# Designing a minibinder for a MarR family regulator

A single phenylalanine stands out in the target's sequence, set in a helix with an asparagine, a leucine and a glutamine close by. The target is a MarR family winged helix-turn-helix transcriptional regulator from Actinomycetes, and the binder is a helical protein of 94 residues. Every structure and binding outcome here is predicted, and none is measured.

Target: MTPEEDVLAAALLSLYDLTSRTTEAVSPTLDEHGLTLNTAYTLWAIAPDEPPPSMGVLAERTRCSPPNLTFLCDQLEARGLILRAVPASDRRQRVVKLTDAGRAARSAVVDVMLSRSPLRTLSRADLMELHRLLQSASDPEVPSSRRP

Starting binder: QFASLAYRSEEVREELERLAQQFQQQMAQPNSPEEFEQKFDEFLAYVLSEMGPLIDESDEMDEDEKILAKEEVFDFFMELKPVAFFPLILRLLQ

Predicted complex (target, then binder):
């Protein structure tokens, strides 16, 4: 393995470790709210201070396939945390809205994720740089066009 | 017990165990992260289509328990996803 591949491997293993540690830290609190990590992330993706997202927008945010997102939304709706509605302004598009209970549960999800994340010990400057690097890595445009 | 509601019905438990075996076989096949993600999403949709009716027909669970059992099945495979993905990543780093 080249020195560059060694650094990539270390970074990949670090990302896996951070995800695993986050899951372990938050799962008991999510269980208390009748949520799993997957339904919690779906709920978090519905921002209360912006217009309710369409199912398509939410699928993009959660990186879920449409059938899997539909299942997660069915679970959240069955628990009374979201509603799916057709806006008066566009009757062909369904949007996902938080209920009052959904807003409270989402707030609990956000609180536990921020208070228990291994990333919480990083400085603001380091978090900003980490976010910048992760956003840059999430842009897939270049790798597929480079094949000889 | 993990997935304890789904295990109340012998028919549901047997199908879940069959699908778990099938998962291990199918998720060893992809050769790229993109192929793995696509295959996983297809398999999970298949699992829900197979398990949903079995859970709905169960006499061992009330309606609220059926909702939770379906979520237990979904979460069962979501928790297996990184376990199956990690060997692929290690192989690609060789």
């Amino acid at each position: 393995m080249t020195p560059e591949e060694d650094v990539l491997a270390a970074a990949l293993l670090s990302l896996y470790d951070l995800t695993s540690r986050t899951t372990e830290a938050v799962s008991p609190t999510l269980d208390e709210h009748g949520l799993t990590l997957n339904t919690a992330y779906t709920l978090w993706a519905i921002a209360p201070d912006e217009p309710p997202p369409s199912m398509g927008v939410l699928a993009e945010r959660t990186r879920c396939s449409p059938p899997n997102l539909t299942f997660l939304c069915d679970q959240l709706e069955a628990r009374g945390l979201i509603l799916r509605a057709v806006p008066a302004s566009d009757r062909r598009q369904r949007v996902v809205k938080l209920t009052d209970a959904g807003r409270a549960a989402r707030s609990a999800v956000v609180d536990v994720m921020l208070s228990r994340s291994p990333l919480r010990t990083l400085s603001r400057a380091d978090l900003m740089e980490l976010h910048r690097l992760l956003q840059s890595a999430s842009d897939p445009e270049v790798p597929s066009s480079r094949r000889p | 017990q993990f997935a304890s509601l789904a295990y109340r019905s012998e028919e549901v438990r047997e199908e879940l165990e069959r699908l778990a075996q099938q998962f291990q076989q199918q998720m060893a096949q992809p050769n790229s992260p993109e192929e793995f993600e696509q295959k996983f999403d297809e398999f999970l949709a298949y699992v829900l289509s197979e398990m949903g009716p079995l859970i709905d027909e169960s006499d061992e669970m009330d309606e609220d328990e059926k909702i939770l059992a379906k979520e237990e099945v979904f979460d069962f495979f979501m928790e297996l996803k990184p376990v199956a993905f990690f060997p692929l990543i290690l192989r690609l780093l060789q």

Each design mutates the current lead, the best binder so far, and is compared with it. Mutations always refer to the binder. The first lead is the starting sequence, which has no reliable predicted position on the target.

## Binder helices 3 and 4

Design 1 is Leu44Trp + Ile67Val + Leu68Ile + Ile89Val, the first in helix 3 and the rest in helix 4. With the lead unplaced, the old residues have no known partners. The set is predicted to make a looser binder. An added aromatic ring and reshaped aliphatic side chains leave it unplaced too, so contacts cannot explain the loss.

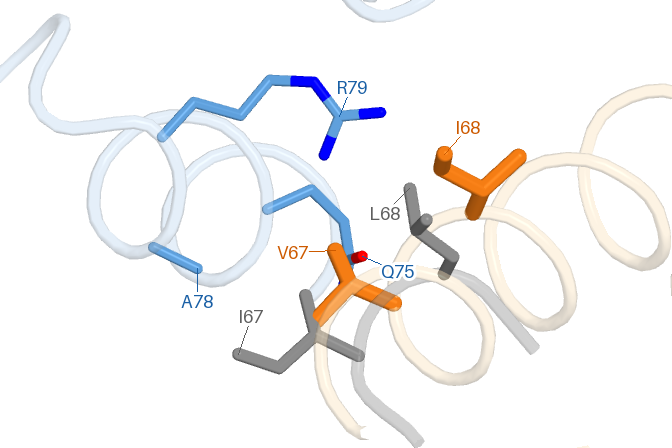
Ile67Val and Leu68Ile with target Gln75, Ala78 and Arg79; in close-ups, old side chains are gray, new ones orange and target residues blue. These views use one predicted model apiece and draw its polar contacts as dashes; a bond that most other predictions lack is treated as absent in the text.

Design 2, Asp41Leu + Ala45Asn + Phe74Asn, alters two helix 3 residues and a helix 4 aromatic, none with assignable contacts. As a result, predicted affinity decreases. No dependable pose emerges. Asparagine offers less nonpolar surface than phenylalanine and is a poor helix former, but either cost is conjecture here.

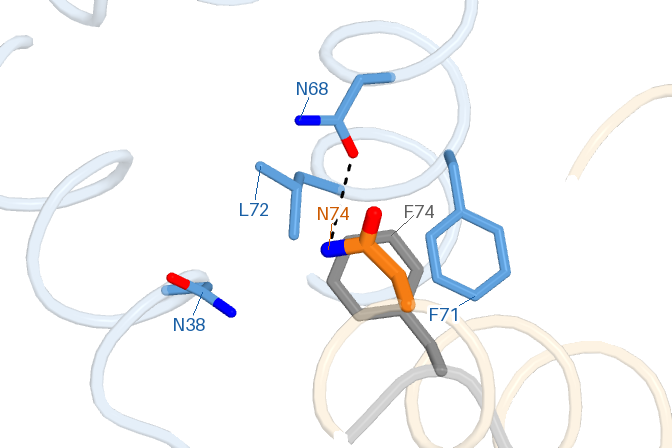
Phe74Asn with target Asn38, Asn68, Phe71 and Leu72.

Design 3, Leu44Ser + Leu48Met + Phe74Tyr, replaces three hydrophobic residues whose partners are unknown. The variant's predicted grip on the target loosens. The new hydroxyls and flexible methionine produce no settled complex, and the cause stays open.

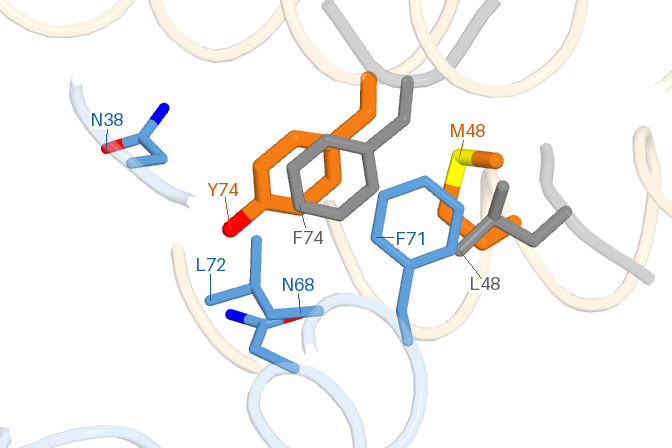
Phe74Tyr and Leu48Met with target Asn38, Asn68, Phe71 and Leu72.

Design 4 applies Leu48Arg + Ile67Val + Phe74Asp + Asp75Asn to the same unplaced lead. It is expected to be a weaker binder, and its pose is still uncertain. Putting charges in place of leucine and phenylalanine could disturb packing within the binder or against the target.

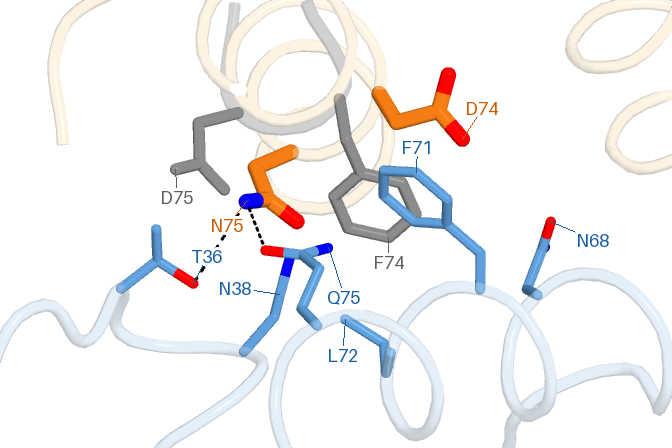
Asp75Asn and Phe74Asp with target Thr36, Asn38, Asn68, Phe71, Leu72 and Gln75.

Design 5, Asp41Glu + Ile67Val + Asp75Ser, lengthens one acid, trims an isoleucine and removes another acid, again with no earlier contacts to consult. Computed affinity falls. The binder finds no definite site, so the three effects cannot be untangled.

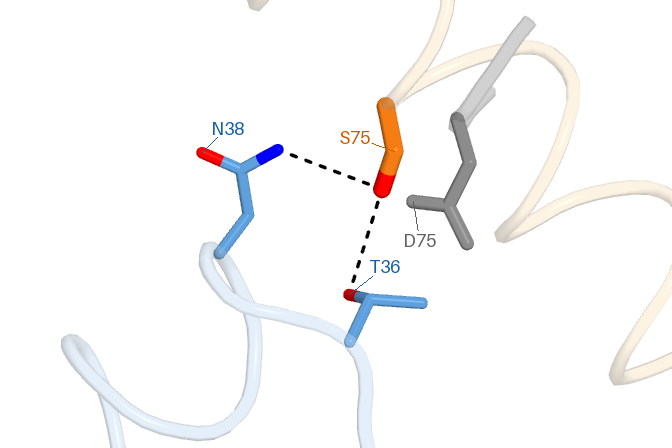
Asp75Ser with target Thr36 and Asn38.

Design 6, Asp41Ser + Leu44Tyr + Leu68Asp, takes a charge off helix 3 and puts one on helix 4, at positions with no established partners. The modelled hold on the target slackens. Aspartate supports a helix less well than leucine, though without a trustworthy pose this is only a possible reason.

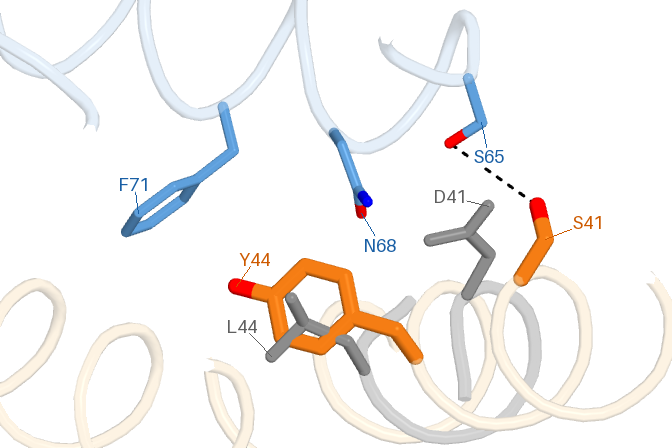
Asp41Ser and Leu44Tyr with target Ser65, Asn68 and Phe71.

Design 7, Phe74Met + Phe86Arg + Ile89Leu, stays within helix 4 and removes two rings of unknown role. It is predicted to be a looser binder than the current lead. The complex remains unresolved and offers no structural explanation.

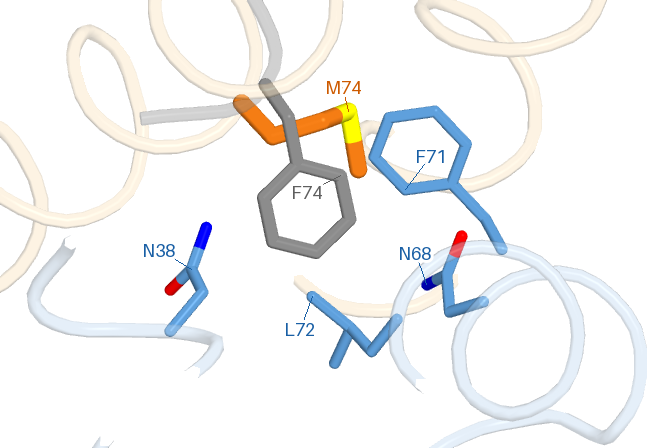
Phe74Met with target Asn38, Asn68, Phe71 and Leu72.

Design 8 is Glu71Ala alone, cutting a helix 4 acid with no assignable contacts down to a methyl group. Predicted affinity increases greatly, and this becomes the current lead. The binder now docks convincingly, with Ala71 against target Thr36. One turn along, binder Asp75 hydrogen bonds to target Thr36 and Asn38, while binder Phe74 nestles among target Asn38, Asn68, Phe71 and Leu72. The inference is that helix 4 needs to come very close to the target here, and a long, charged glutamate prevented it.

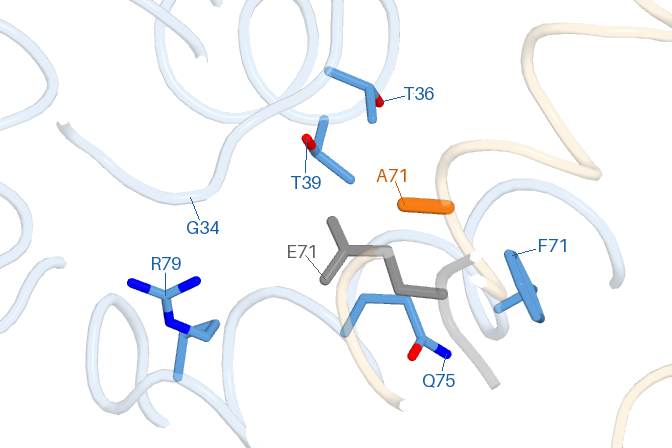
Glu71Ala with target Gly34, Thr36, Thr39, Phe71, Gln75 and Arg79.

## Along helix 4 and the chain ends

Design 9, Leu93Phe + Gln94Glu, changes the binder's C-terminus, where Leu93 rests on target Glu5 and Leu8 and Gln94 grazes Glu5. The predicted grip neither tightens nor loosens appreciably, and the lead stays. Neither new residue keeps a persistent contact, which suggests that this tip contributes little.

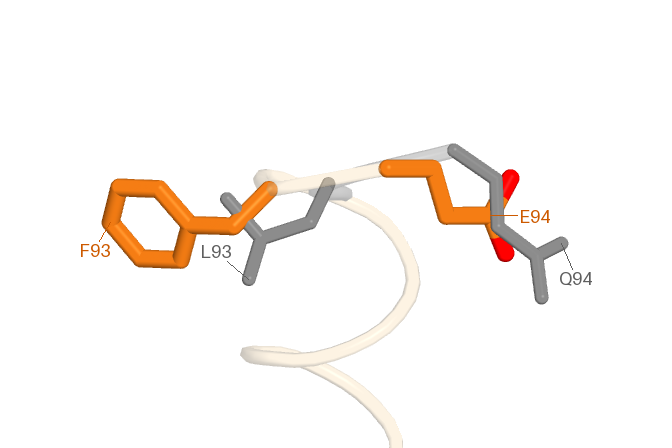
Leu93Phe and Gln94Glu, with the old binder laid onto the new pose and no target residue close enough to draw.

Design 10 is Phe74Trp + Asp75Glu + Glu79Leu + Ile89Tyr. Phe74 occupies the patch around target Phe71, and Asp75 bonds to target Thr36 and Asn38 and to the backbone of Leu37 and Asn38. Glu79 brushes target Tyr16 and Thr23, and Ile89 lies on target Leu8. The set is expected to make a far looser binder, and the defined pose disappears. Enlarging both 74 and 75 may crowd a close fit, but no mutation is isolated.

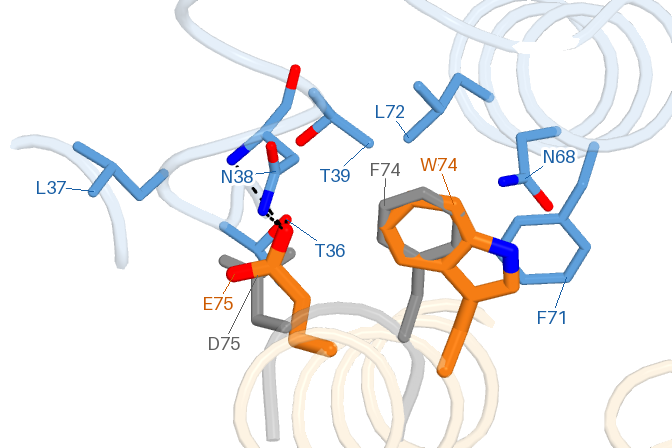
Phe74Trp and Asp75Glu with target Thr36, Leu37, Asn38, Thr39, Asn68, Phe71 and Leu72.

Design 11 is Glu79Gln + Val83Lys. Glu79 skims target Tyr16 and Thr23, while Val83 leans on Tyr16. Computed affinity increases, and both mutations are carried forward. Lys83 still lies against the tyrosine, as its methylene chain allows, and Gln79 has no lasting partner. Elsewhere, binder Lys70 leaves target Gln75, binder Leu93 leaves target Leu8, and binder Glu72 comes near the like charge of target Asp31. These contacts do not explain the gain; making a very acidic binder less negative may help.

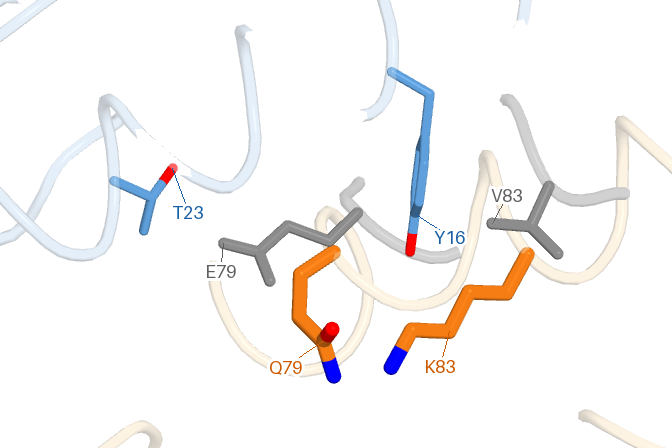
Val83Lys and Glu79Gln with target Tyr16 and Thr23.

Design 12 is Phe2Gln + Leu44Ile + Leu48Phe + Asp75Glu. In the lead, Phe2 touches target Thr23, Leu44 just reaches target Asn68, Leu48 meets target Phe71, and Asp75 holds the Thr36 to Asn38 segment. The predicted grip loosens sharply. Ile44 and Phe48 keep the same partners, while Gln2 only grazes target Ser27 and Asp31. Glu75 retains most of the hydrogen bonding but loses the target Leu37 backbone, and binder Leu68 and Ala71 lift off target Leu35 and Thr36. The extra methylene plausibly props helix 4 away, although the other mutations may share the cost.

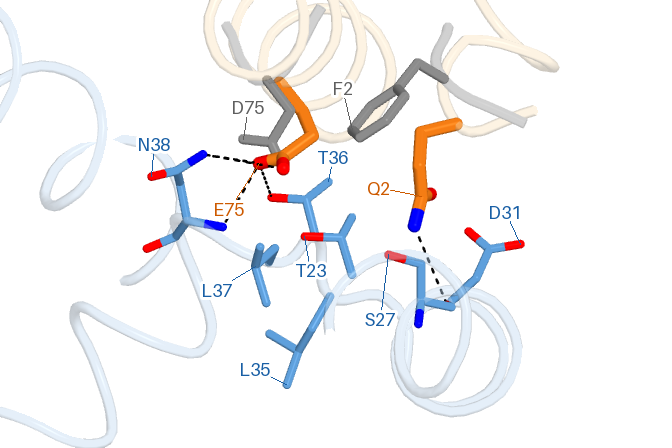
Asp75Glu and Phe2Gln with target Thr23, Ser27, Asp31, Leu35, Thr36, Leu37 and Asn38.

Design 13, Pro82Ala, replaces a helix 4 proline in faint contact with target Tyr16. It is predicted to leave the binder about as tight as before and is not kept. Ala82 makes no regular contact, and binder Lys83 slips off Tyr16. Alanine usually suits a helix better, but any benefit may be offset by the lost packing.

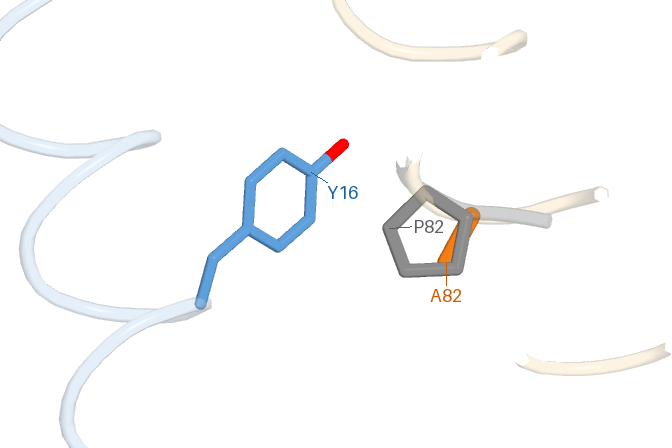
Pro82Ala with target Tyr16.

## The middle of the interface and its flanks

Design 14 is Asp41His + Ala71Leu + Phe86Met. Asp41 lightly touches target Ser65 and Asn68, Ala71 sits on target Thr36, and Phe86 lies on target Tyr16. Predicted affinity drops steeply, and the binder no longer has a reliable pose. Leu71 is the natural suspect: glutamate there also went with an unplaced binder, so size may matter regardless of charge. The two accompanying mutations prevent a firm verdict.

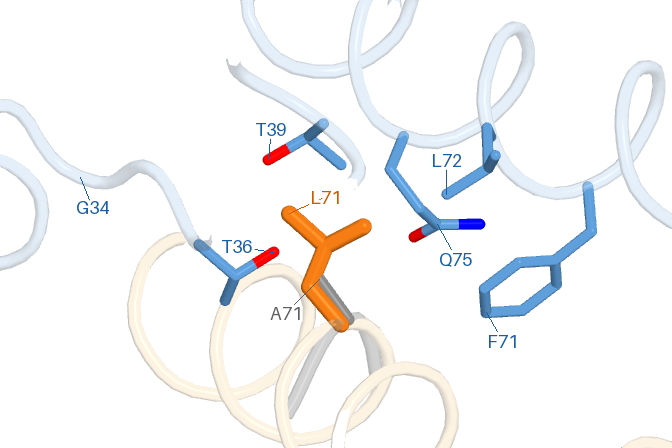
Ala71Leu, with the variant laid onto the earlier design's pose, beside target Gly34, Thr36, Thr39, Phe71, Leu72 and Gln75.

Design 15, Pro33Ile + Asp41Glu + Ala45Gln, lies entirely in helix 3. Of the old residues, only Asp41 reaches the target, marginally, at Ser65 and Asn68. The modelled grip tightens, giving a new lead. Glu41 hydrogen bonds to target Ser65 and Asn68, Gln45 bonds to Asn68, and Ile33 stays clear. Longer polar side chains seem to span a gap that the short ones could not, though their shares are unknown. Asp41Glu was also in design 5, where there was no settled interface for it to reinforce.

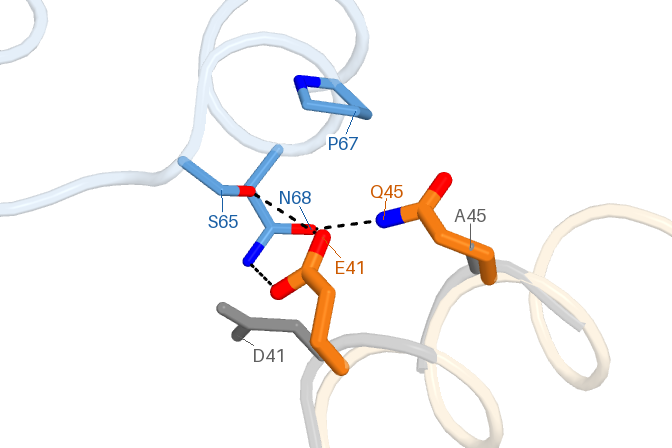
Asp41Glu and Ala45Gln with target Ser65, Pro67 and Asn68.

Design 16 is Tyr7Ala + Glu72Gln + Phe85Arg + Phe86Leu. Tyr7, in helix 1, and Phe85 have no consistent target partners. Glu72 sits near target Asp31, and Phe86 rests on target Tyr16. The set is predicted to make a tighter binder and becomes the current lead. Neutral Gln72 lightly touches target Asp31 and Thr36, Leu86 settles on target Leu12 and Leu13, and Ala7 and Arg85 remain out of contact. Relieved repulsion and a better aliphatic fit are both plausible, and neither is tested alone.

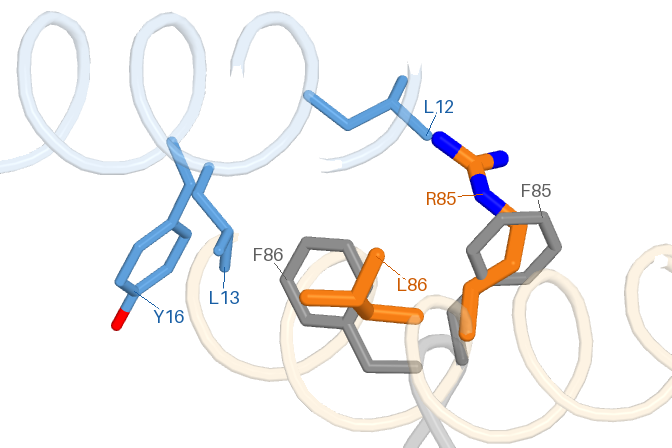
Phe86Leu and Phe85Arg with target Leu12, Leu13 and Tyr16.

Design 17 is Asp75Trp alone. The aspartate fits against target Thr36 and Asn38, bonding to both and to the backbone of Leu37 and Asn38. Computed affinity decreases drastically, and the pose dissolves. These target residues lie where a loop enters a helix, a place where free backbone NH groups typically welcome a small carboxylate. A bulky indole cannot accept those bonds in the same way and probably does not fit.

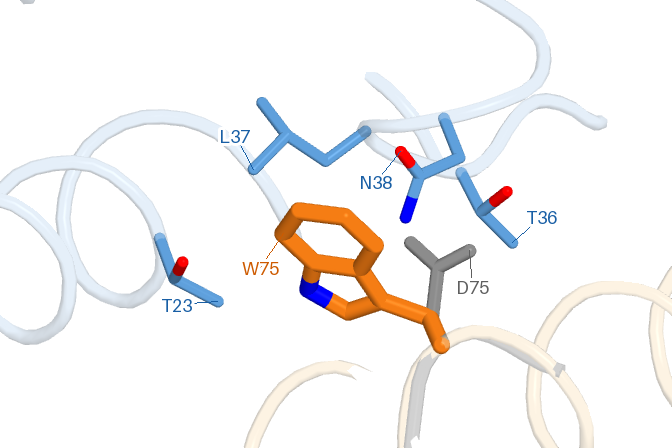
Asp75Trp, with the variant laid onto the earlier design's pose, beside target Thr23, Thr36, Leu37 and Asn38.

Design 18 is Gln1Gly + Glu37Asp + Pro82Ala. Gln1 grazes target Ser27, Glu37 in helix 3 has no stable partner, and Pro82 now presses on target Tyr16. The predicted grip tightens, and all three mutations are kept. Gly1 and Asp37 stay off the target, and Ala82 only skims Tyr16. Meanwhile, binder Leu86 gains target Tyr16 and binder Leu90 gains target Leu13, suggesting that the end of helix 4 seats better. Pro82Ala alone made little difference in design 13, so the gain may depend on its companions or on the intervening mutations.

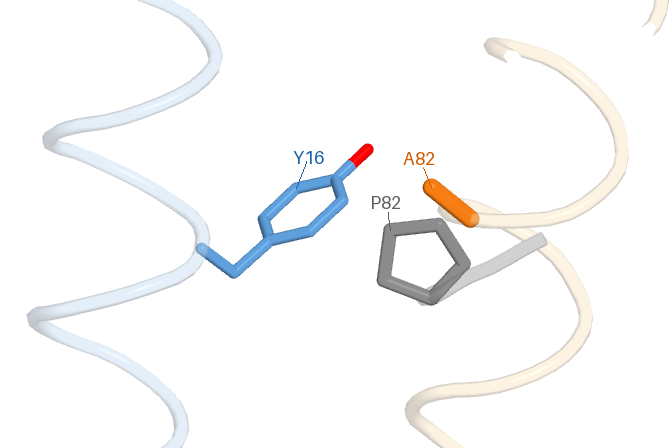
Pro82Ala with target Tyr16.

## The whole interface

Design 18 is the best overall, with a confidently modelled interface and far stronger predicted binding than the start.

Final binder: GFASLAARSEEVREELERLAQQFQQQMAQPNSIEEFDQKFEEFLQYVLSEMGPLIDESDEMDEDEKILAKAQVFDFFMQLKAKARLPLILRLLQ

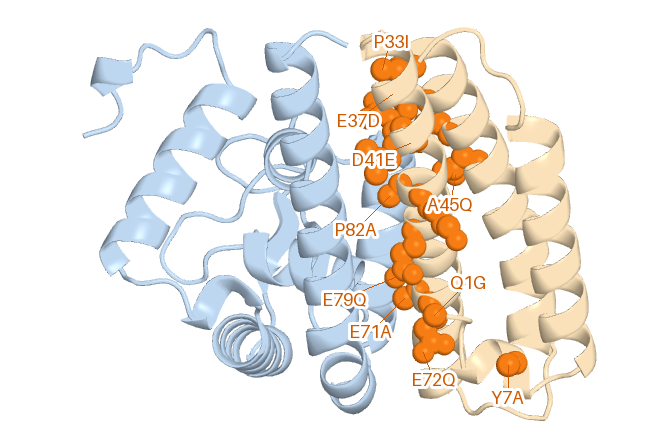
The final complex, with the target pale blue, the binder pale orange and side chains that differ from the start as orange spheres.

The predictions favor a binder that lays helix 4 closely across the target's Gly34 to Asn38 segment. The clearest preferences, each backed by a single mutation, are a small alanine at binder position 71, against target Thr36, and an aspartate at 75, bonding to target side chains and backbone. Around them, binder Phe74 and Leu48 meet target Phe71, binder Leu68 covers target Gly34 and Leu35, and binder Ile67 and Lys70 rest on the target helix bearing Gln75. These supporting contacts are modelled but not tested singly.

On one flank, the predictions favor long polar residues, binder Glu41 and Gln45, reaching toward target Ser65 and Asn68. On the other, they favor binder Leu86 and Leu90 on the nonpolar patch of target Ala9, Leu12, Leu13 and Tyr16, with more freedom at the C-terminal tip. They argue against bulk at binder position 71, a side chain longer than aspartate at 75 and, more tentatively, a larger ring at 74 or an acid at 72 facing target Asp31.